The target was the oligopeptide transport ATP-binding protein OppF from Alphaproteobacteria.

Target sequence: MTDEVLLTARDIRRDFRVSAGFGRRMRTVSAVCGVSLDVKRGGVLGIVGESGCGKSTLAKIILGLDAPTGGEVLFQGRSLTEMDRKERARHIQPIFQDPYLSLNPRKRIDTIIGLPLRVAGMREGEIRQRVRDMMDLTGLPTRLAGAYPSQMSGGQRQRVAIARALISRPELVVCDEPTSALDVSIQAQILNLLQDLRRELGLTYVLISHNLAVVEHIATEVMVMNHGEVIEHRATEDLFAAPASAYTQMLLDSILTPEPDKGLPDISFTEA
Starting binder sequence: MTDEELDDILEYAAIYYGVPPAALAEGPLEAYEQLKALFEKNGDKDFTPEQKEQLLERIEELRNQ

The two are predicted to dock like this:
């Protein structure tokens, strides 16, 4: 086990000025309210909370897509502001939730996966070899290399998006609801793939999910957010066995007494 | 840069910024306006002035198709 820290967020704040819509008054909405965290190399930090808790805003800041109003993010001791986009993209890659929107429908799968390497100027022959290798790692049959996204299932499309994100061999992958648009049986397959790739490629994940069962399955540490603040940050086993906060206990109780599934299907590998 | 190279750069930037590639391929003006704004804000760090001009011109060409 390593305690090496790959990414540090220090007192991250993100404020937005929005119209209240009632009388033209401007209000400040604090989406992230002084969040600090470390992401350990080789680990999986799960970030959980209800919709609107600030987790997606925090993810964008960690990716360097949105500048914080205050605080800073350090990657391997360097501020993200000292790195241009090309440099950040070599180290940190996102995986977003919707496999149907993530892929250019007018391109073949092999072309889609190879995009980061083409932009980096790699030779076509090397790109083809790297794409073939990554298709093997992500479980995409070679026969699909010439297929278009419309010929593929949601799970296959997500495997393509994962392959594209990983082909440049980033050190950190930020996954924003990576399975929420998929059927429950496919969700488990994608989570298992992400775990296998973490072990095989030495990856580090930040995984954002509203589904605590997903986080219990894959995360090594869990950070619970509410109203832009960190409620608690614990090792996964400790959090699920004995949460420190009544808010976390309430979230865990929803797993144990689920309502009829309207978009949050039970995940068979987790029965609390 | 060729049109193909410009299109690859634009698509990769869109993916990284969270602008859906499918939306760009379907041609809604909102996706191109978002991408244009992002390049105007950030392009000086990543691109020479000539490259930035080529990318912005290519965005406008694609928007008008």
């Amino acid at each position: 086990m390593t305690d090496e820290v790959l990414l540090t967020a220090r007192d991250i704040r993100r404020d937005f000025r929005v119209s209240a819509g009632f009388g033209r008054r401007m209000r400040t909405v604090s989406a992230v309210c002084g969040v600090s965290l470390d992401v350990k190399r080789g680990g999986v930090l799960g970030i959980v909370g209800e919709s609107g808790c600030g987790k997606s805003t925090l993810a964008k800041i960690i990716l360097g897509l949105d500048a914080p109003t205050g605080g800073e993010v350090l990657f391997q001791g360097r501020s993200l502001t000292e790195m241009d986009r090309k440099e950040r993209a070599r180290h940190i890659q996102p995986i977003f939730q919707d496999p149907y929107l993530s892929l250019n429908p007018r391109k073949r799968i092999d072309t889609i996966i190879g995009l980061p390497l083409r932009v980096a100027g790699m030779r076509e022959g090397e790109i083809r070899q790297r794409v073939r290798d990554m298709m093997d790692l992500t479980g995409l049959p070679t026969r699909l290399a010439g297929a278009y996204p419309s010929q593929m299932s949601g799970g296959q499309r997500q495997r393509v998006a994962i392959a594209r994100a990983l082909i440049s061999r980033p050190e950190l992958v930020v996954c924003d609801e990576p399975t929420s648009a998929l059927d429950v049986s496919i969700q488990a397959q994608i989570l298992n793939l992400l775990q296998d790739l973490r072990r095989e490629l030495g990856l580090t994940y930040v995984l954002i999910s509203h589904n605590l069962a997903v986080v219990e399955h894959i995360a090594t540490e869990v950070m619970v957010m509410n109203h832009g603040e960190v409620i608690e940050h614990r090792a996964t086993e400790d959090l699920f066995a004995a949460p420190a906060s009544a808010y976390t206990q309430m979230l865990l109780d929803s797993i144990l007494t689920p309502e009829p599934d309207k978009g949050l299907p039970d995940i068979s590998f987790t029965e609390a | 840069m060729t049109d193909e190279e410009l299109d690859d750069i634009l698509e990769y930037a869109a993916i990284y910024y969270g602008v859906p590639p499918a939306a760009l391929a379907e041609g809604p003006l909102e996706a191109y306006e978002q991408l244009k704004a992002l390049f105007e804000k950030n392009g000086d760090k990543d691109f020479t002035p000539e490259q930035k001009e080529q990318l912005l011109e290519r965005i406008e060409e694609l928007r008008n198709q």

Every verdict below on how a mutation affected binding is a calculation, resting on how well a structure prediction model rated the modelled interface; the structures are computed too, and nothing here was measured.

The first mutant carried p.Asp8Glu + p.Glu11Pro, both on the binder's first helix. In the starting design, Asp8 formed salt bridges with target Lys107 and Arg118 and packed against target Leu115. Glu11 paired with the same Lys107, hydrogen-bonded to target Asn104, and lay against Asn104 and Leu115. The calculation disfavored the double mutant by a wide margin, and the starting design stayed the incumbent. The mutant could not be placed with confidence, so its new contacts can't be read. Proline fits poorly within a helix, which may have contributed, but the two mutations were not separated.

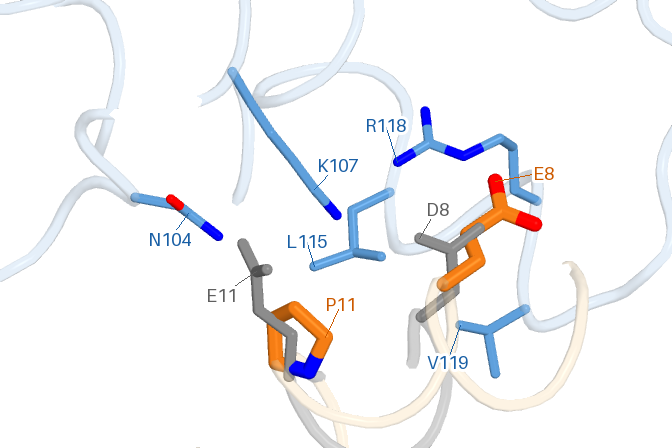
Close-up of p.Asp8Glu + p.Glu11Pro laid onto the earlier design's pose, with the old side chains in gray, the new ones in orange and target residues Asn104, Lys107, Leu115, Arg118 and Val119 in blue. Here and below, any dashes link polar atoms that lie close in one sampled model; only those that persist from model to model count as bonds in the text.

Next came p.Ala23Leu, on the binder's second helix. Ala23 had no steady contact with the target, though its neighbor Ala22 sat against target Leu101. The mutant ranked about level with the incumbent, which was kept. Leu23 did reach target Leu101, a nonpolar side chain meeting another, but the added contact brought no predicted gain.

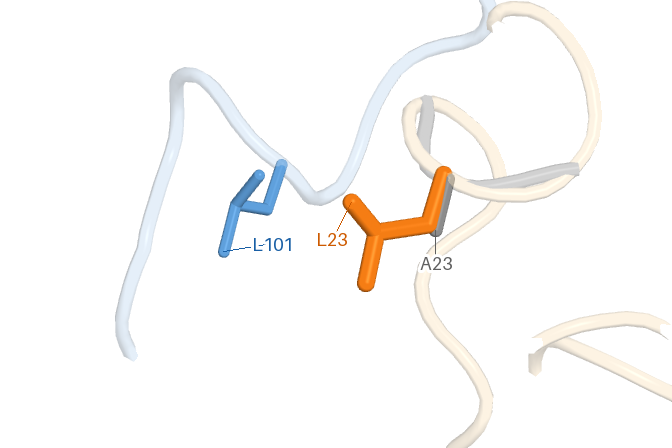
Close-up of p.Ala23Leu beside target residue Leu101.

The third mutant, p.Tyr16Gln, changed a helix 1 residue with several contacts. The Tyr16 side chain hydrogen-bonded to the backbone of target Leu63 and Ile92, and its ring packed against target Leu65, Ala89 and Pro94. The calculation saw little to choose between mutant and incumbent, so Tyr16 stayed. Gln16 replaced all of those contacts with a hydrogen bond to the target's Gln93. One polar contact perhaps made up for the lost packing, since glutamine suits a polar partner such as Gln93.

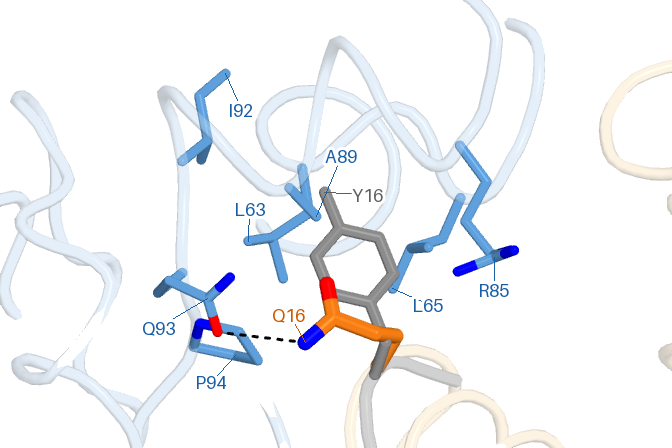
Close-up of p.Tyr16Gln among target residues Leu63, Leu65, Arg85, Ala89, Ile92, Gln93 and Pro94.

The mutation p.Phe39Ile lay on the binder's third helix, where Phe39 had no steady contact with the target. This mutant ranked higher, and it became the new incumbent, so Ile39 was carried forward. Ile39 did not touch the target either. The one contact gained was elsewhere, where the binder's Ile9 now packed against target Val119. The contacts don't explain the gain; an effect within the binder itself is possible but was not shown.

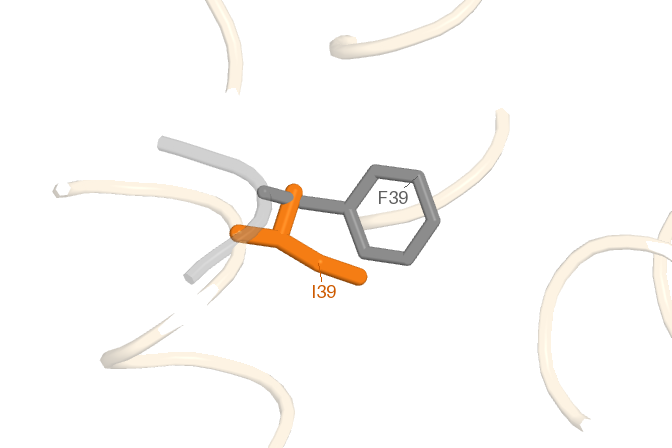
Close-up of p.Phe39Ile, with no target residue near enough to be drawn.

Two sites changed together in p.Ala22Gly + p.Phe47Tyr. Ala22, at the second helix, shared a backbone-to-backbone hydrogen bond with target Leu101 and packed against it, while Phe47, in a loop, lay against target Arg85. The pair was disfavored by the calculation, and the incumbent stood. Gly22 kept its backbone bond but lost the packing, as expected without a side chain. Tyr47 kept its packing and added a hydrogen bond to Arg85. Away from the mutations, Ile9 let go of target Val119 and Lys45 of target Thr81. Which mutation did the harm is unresolved.

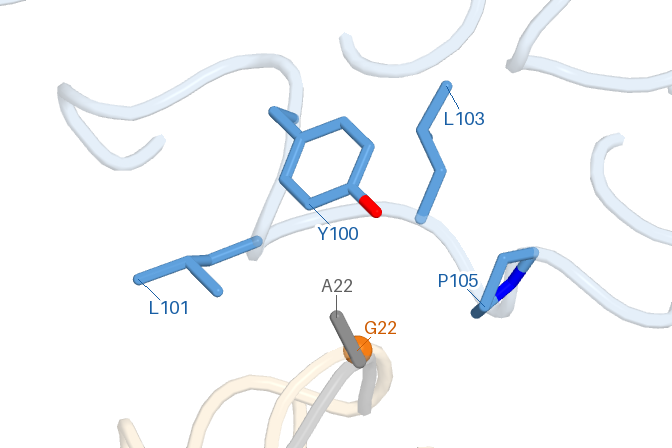
Close-up of p.Ala22Gly near target residues Tyr100, Leu101, Leu103 and Pro105.

In p.Pro20Trp, a small loop residue gave way to the largest side chain. Pro20 had packed against target Leu101. The mutant ranked lower than the incumbent, which was retained, even though Trp20 covered more of the target, reaching Phe96, Leu101 and Ser102. The binder's Ala25 also gained packing against target Arg106, while Lys45 lost its contact with target Thr81. Tryptophan's bulk may have cost more in fit than its extra contacts returned.

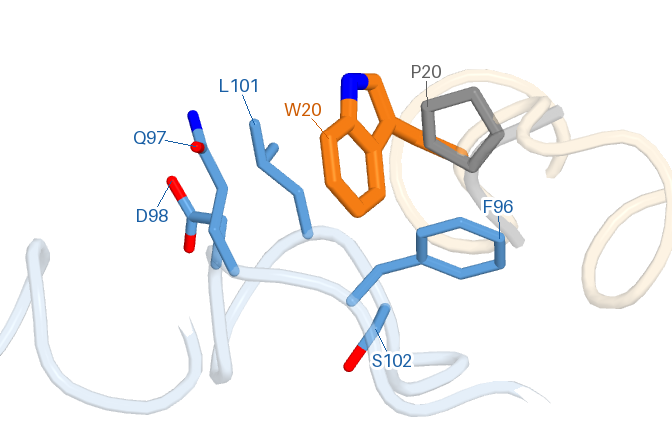
Close-up of p.Pro20Trp near target residues Phe96, Gln97, Asp98, Leu101 and Ser102.

Another double mutant, p.Glu11Lys + p.Tyr17Leu, returned to helix 1. Glu11 still held its salt bridge to target Lys107 and its contacts with target Asn104 and Leu115, and Tyr17 packed against target Leu65. The calculation heavily disfavored the pair, leaving the incumbent in place. No reliable placement emerged, so neither new side chain could be assigned contacts. Lys11 would have brought a positive charge toward the positive Lys107, a likely source of trouble, but this mutant alone could not clear Tyr17Leu of blame.

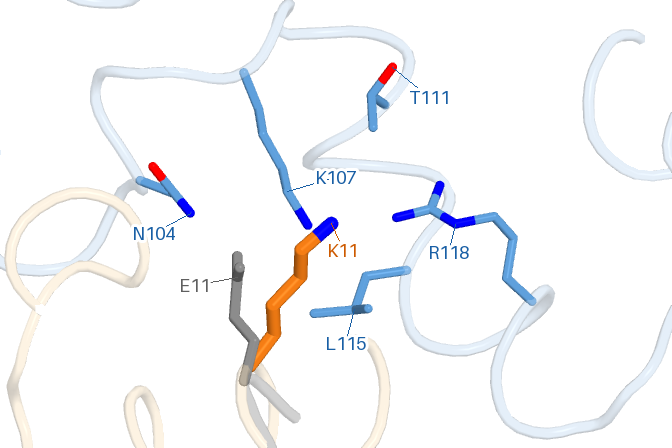
Close-up of p.Glu11Lys from the double mutant, laid onto the earlier design's pose, with target residues Asn104, Lys107, Thr111, Leu115 and Arg118.

The mutation p.Glu11Lys was then made alone, exchanging the same salt bridge, hydrogen bond and packing for a residue of opposite charge. It too fell far below the incumbent, which did not change. Again the model gave no dependable placement. The single mutation was therefore enough for a large predicted loss, and the likeliest reason is repulsion between Lys11 and target Lys107 where there had been attraction.

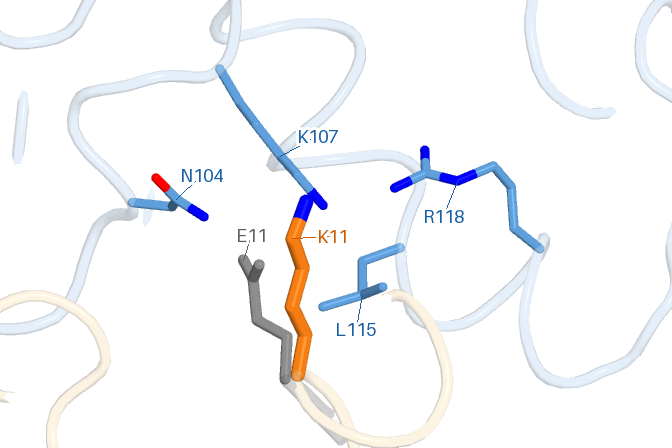
Close-up of p.Glu11Lys alone, laid onto the earlier design's pose, with target residues Asn104, Lys107, Leu115 and Arg118.

With p.Glu11Tyr, the same position received an aromatic residue in place of the acid that had bridged to target Lys107 and touched Asn104 and Leu115. The calculation ranked it lower, and Glu11 remained in the incumbent. Tyr11 packed against target Asn104 only. The binder's Asp8 also lost its salt bridge with Lys107, and Ile9 its contact with target Val119. An uncharged ring could not replace the acid's pairing with Lys107, which probably accounts for at least part of the drop.

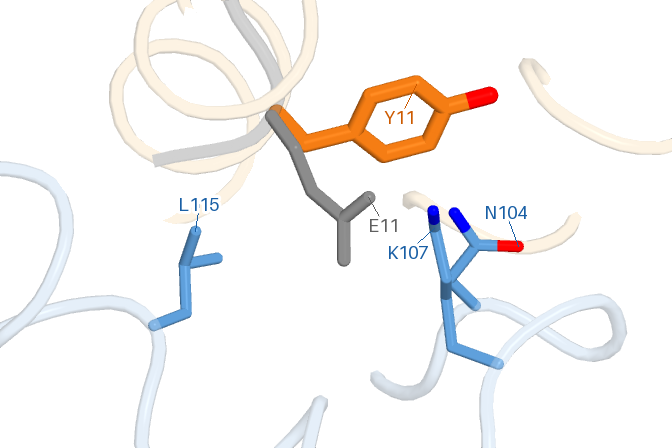
Close-up of p.Glu11Tyr near target residues Asn104, Lys107 and Leu115.

The mutant p.Asp46Glu + p.Phe47Met altered neighboring residues at the end of helix 3 and in the loop after it. The Asp46 side chain hydrogen-bonded to the backbone of target Arg85, packed against that residue and formed a salt bridge with target Arg88; Phe47 also packed against Arg85. The pair was disfavored, and the incumbent held. Glu46 formed salt bridges with both arginines but lost the backbone hydrogen bond, while Met47 had no steady contact. Nearby, Lys45 lost its hydrogen bond to the backbone of target Thr81 and its packing there. The longer acid and the missing ring may each have mattered, and the result does not divide the loss between them.

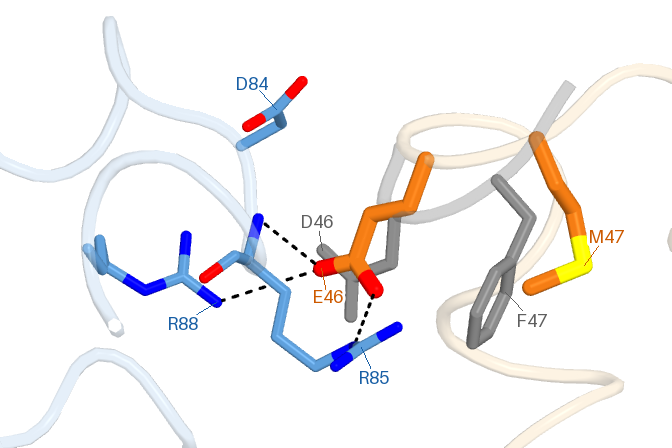
Close-up of p.Asp46Glu + p.Phe47Met near target residues Asp84, Arg85 and Arg88.

A subtler change followed at position 11 in p.Glu11Gln, which kept nearly the same size and shape but removed the charge that had paired with target Lys107. The mutant ranked below the incumbent, so the glutamate stayed. Gln11 still hydrogen-bonded to target Asn104 and packed against it, but the salt bridge and the contact with Leu115 were gone. Asp8 lost its own bridge to Lys107, and Lys45 its contacts with target Thr81, while Ala25 gained packing against target Arg106. With size almost unchanged, the missing negative charge is the most plausible cause.

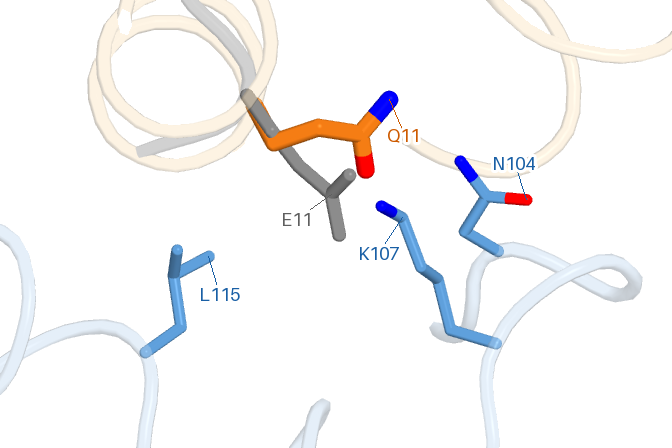
Close-up of p.Glu11Gln near target residues Asn104, Lys107 and Leu115.

At position 15 of helix 1, p.Ile15Glu replaced a nonpolar side chain that packed against target Arg164 with an acidic one. The calculation strongly disfavored it, and the incumbent was unchanged. Yet Glu15 kept the packing and added a salt bridge with Arg164. Glu11 gained packing against target Lys107 and Tyr16 against target Gln93, while Asp8 lost its salt bridge with target Arg118 and Pro21 its packing against target Asn104. The new salt bridge makes the size of the loss hard to explain from contacts; the cost of placing a charge where a greasy side chain had been is one possibility.

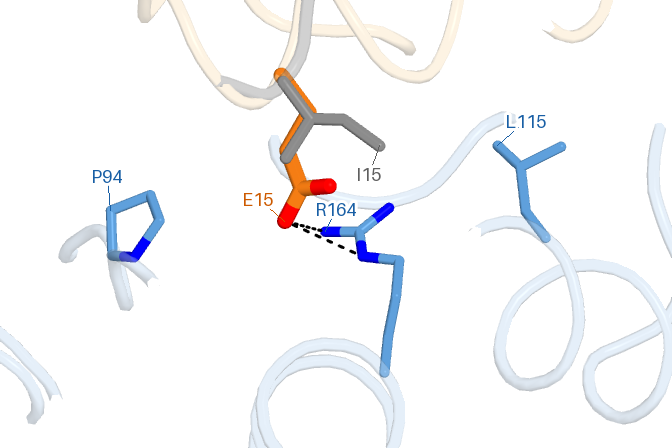
Close-up of p.Ile15Glu near target residues Pro94, Leu115 and Arg164.

The mutant p.Tyr16Gln + p.Pro28Ser revisited position 16, now with Ile39 in the background, and added a loop change. Tyr16 hydrogen-bonded through its side chain to the backbone of target Leu63 and packed against target Leu65, Ala89 and Pro94; Pro28 had no steady target contact. The pair ranked higher and became the incumbent, carrying both mutations forward alongside Ile39. Gln16 again hydrogen-bonded to target Gln93, Ser28 touched nothing on the target, and Ile9 lost its packing against target Val119. Since p.Tyr16Gln alone had made little difference in the starting design, the gain might have come from Ser28, from the combination or from the changed background. The contacts do not settle it.

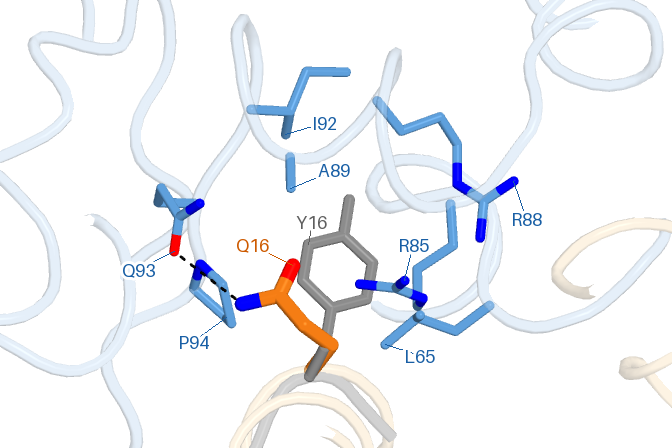
Close-up of p.Tyr16Gln from the double mutant, near target residues Leu65, Arg85, Arg88, Ala89, Ile92, Gln93 and Pro94.

Position 12 was changed in p.Tyr12Lys. Tyr12 lay near the middle of the helix 1 contact, packing against target Ala89, Leu115, Pro116 and Val119 and hydrogen-bonding to target Gln93. The lysine mutant was disfavored, and Tyr12 stayed in the incumbent. Lys12 still packed against Leu115, Pro116 and Val119 but lost Ala89 and the hydrogen bond. A flexible charged chain is probably a poorer match than an aromatic ring for this largely nonpolar patch.

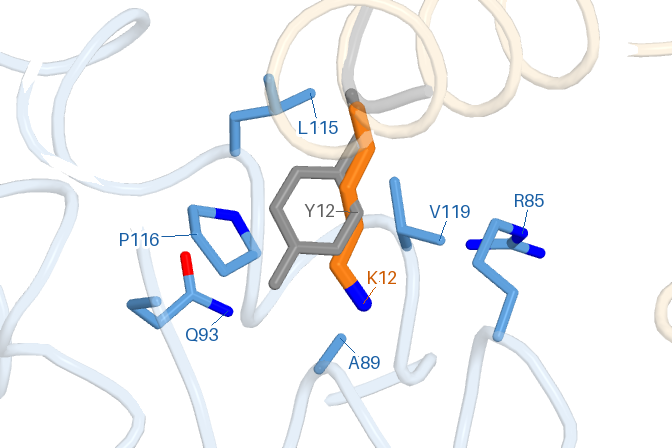
Close-up of p.Tyr12Lys near target residues Arg85, Ala89, Gln93, Leu115, Pro116 and Val119.

The mutant p.Gln16Leu + p.Pro20Ser paired a helix 1 change with a loop change. Gln16 had hydrogen-bonded to target Gln93, and Pro20 had packed against target Leu101. The calculation put the mutant roughly level with the incumbent, which was kept. Leu16 packed against target Arg85 and Pro94 instead of bonding to Gln93, while Ser20 kept its contact with Leu101 and added a side-chain hydrogen bond to that residue's backbone. Exchanging polar for nonpolar contact at one site, and the reverse at the other, may have balanced out, though the two effects were not separated.

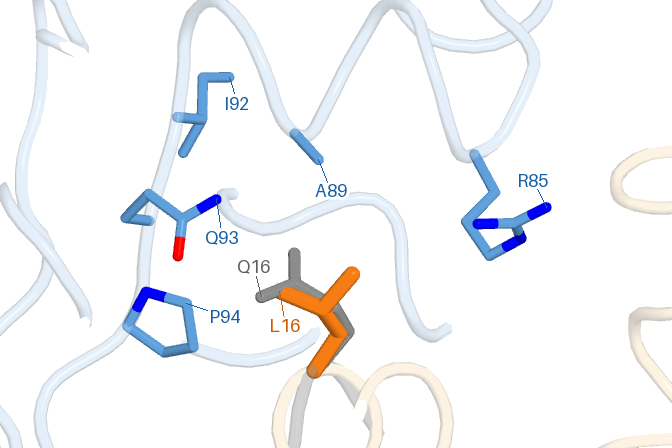
Close-up of p.Gln16Leu from the double mutant, near target residues Arg85, Ala89, Ile92, Gln93 and Pro94.

The highest-ranked design overall was therefore the one carrying p.Tyr16Gln + p.Pro28Ser + p.Phe39Ile, which the calculation favored over the starting design by a large margin.

Final binder sequence: MTDEELDDILEYAAIQYGVPPAALAEGSLEAYEQLKALIEKNGDKDFTPEQKEQLLERIEELRNQ

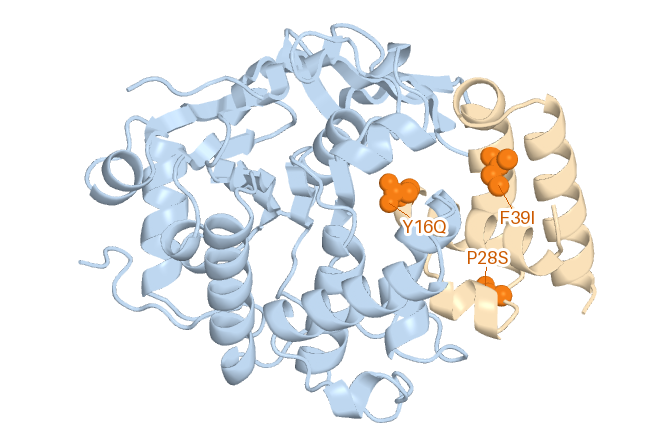
The whole final complex, with the target in pale blue, the binder in pale orange and the side chains that differ from the start, at positions 16, 28 and 39, as orange spheres.

For the next binder, the predictions favored a first helix that presented acids to the target's positive patch. Position 11 was the clearest case: glutamate was preferred to glutamine, tyrosine and lysine, with lysine worst, which fits a need for negative charge facing target Lys107. Asp8 bridged to Lys107 and Arg118 and looked worth keeping, but it was changed only alongside Glu11Pro, so its own weight is unknown. Tyr12 suited the patch around target Leu115, Pro116 and Val119 better than lysine did. Position 15 favored isoleucine over glutamate, even with Arg164 close by. Position 16 was more forgiving: tyrosine, glutamine and leucine all appeared in competitive designs.

Around target Leu101, the predictions favored a compact residue at position 20. Proline was preferred to tryptophan, and serine was tolerated in a pair. Ala22 and the Asp46–Phe47 corner by target Arg85 and Arg88 are best left alone for now, since changes there ranked lower, but only ever in pairs. The main things to avoid were positive charge at position 11, bulk at position 20 and the assumption that more contacts mean a better design. Two of the three mutations carried forward, at positions 28 and 39, touched no target residue, so sites away from the interface also deserve testing, preferably one at a time.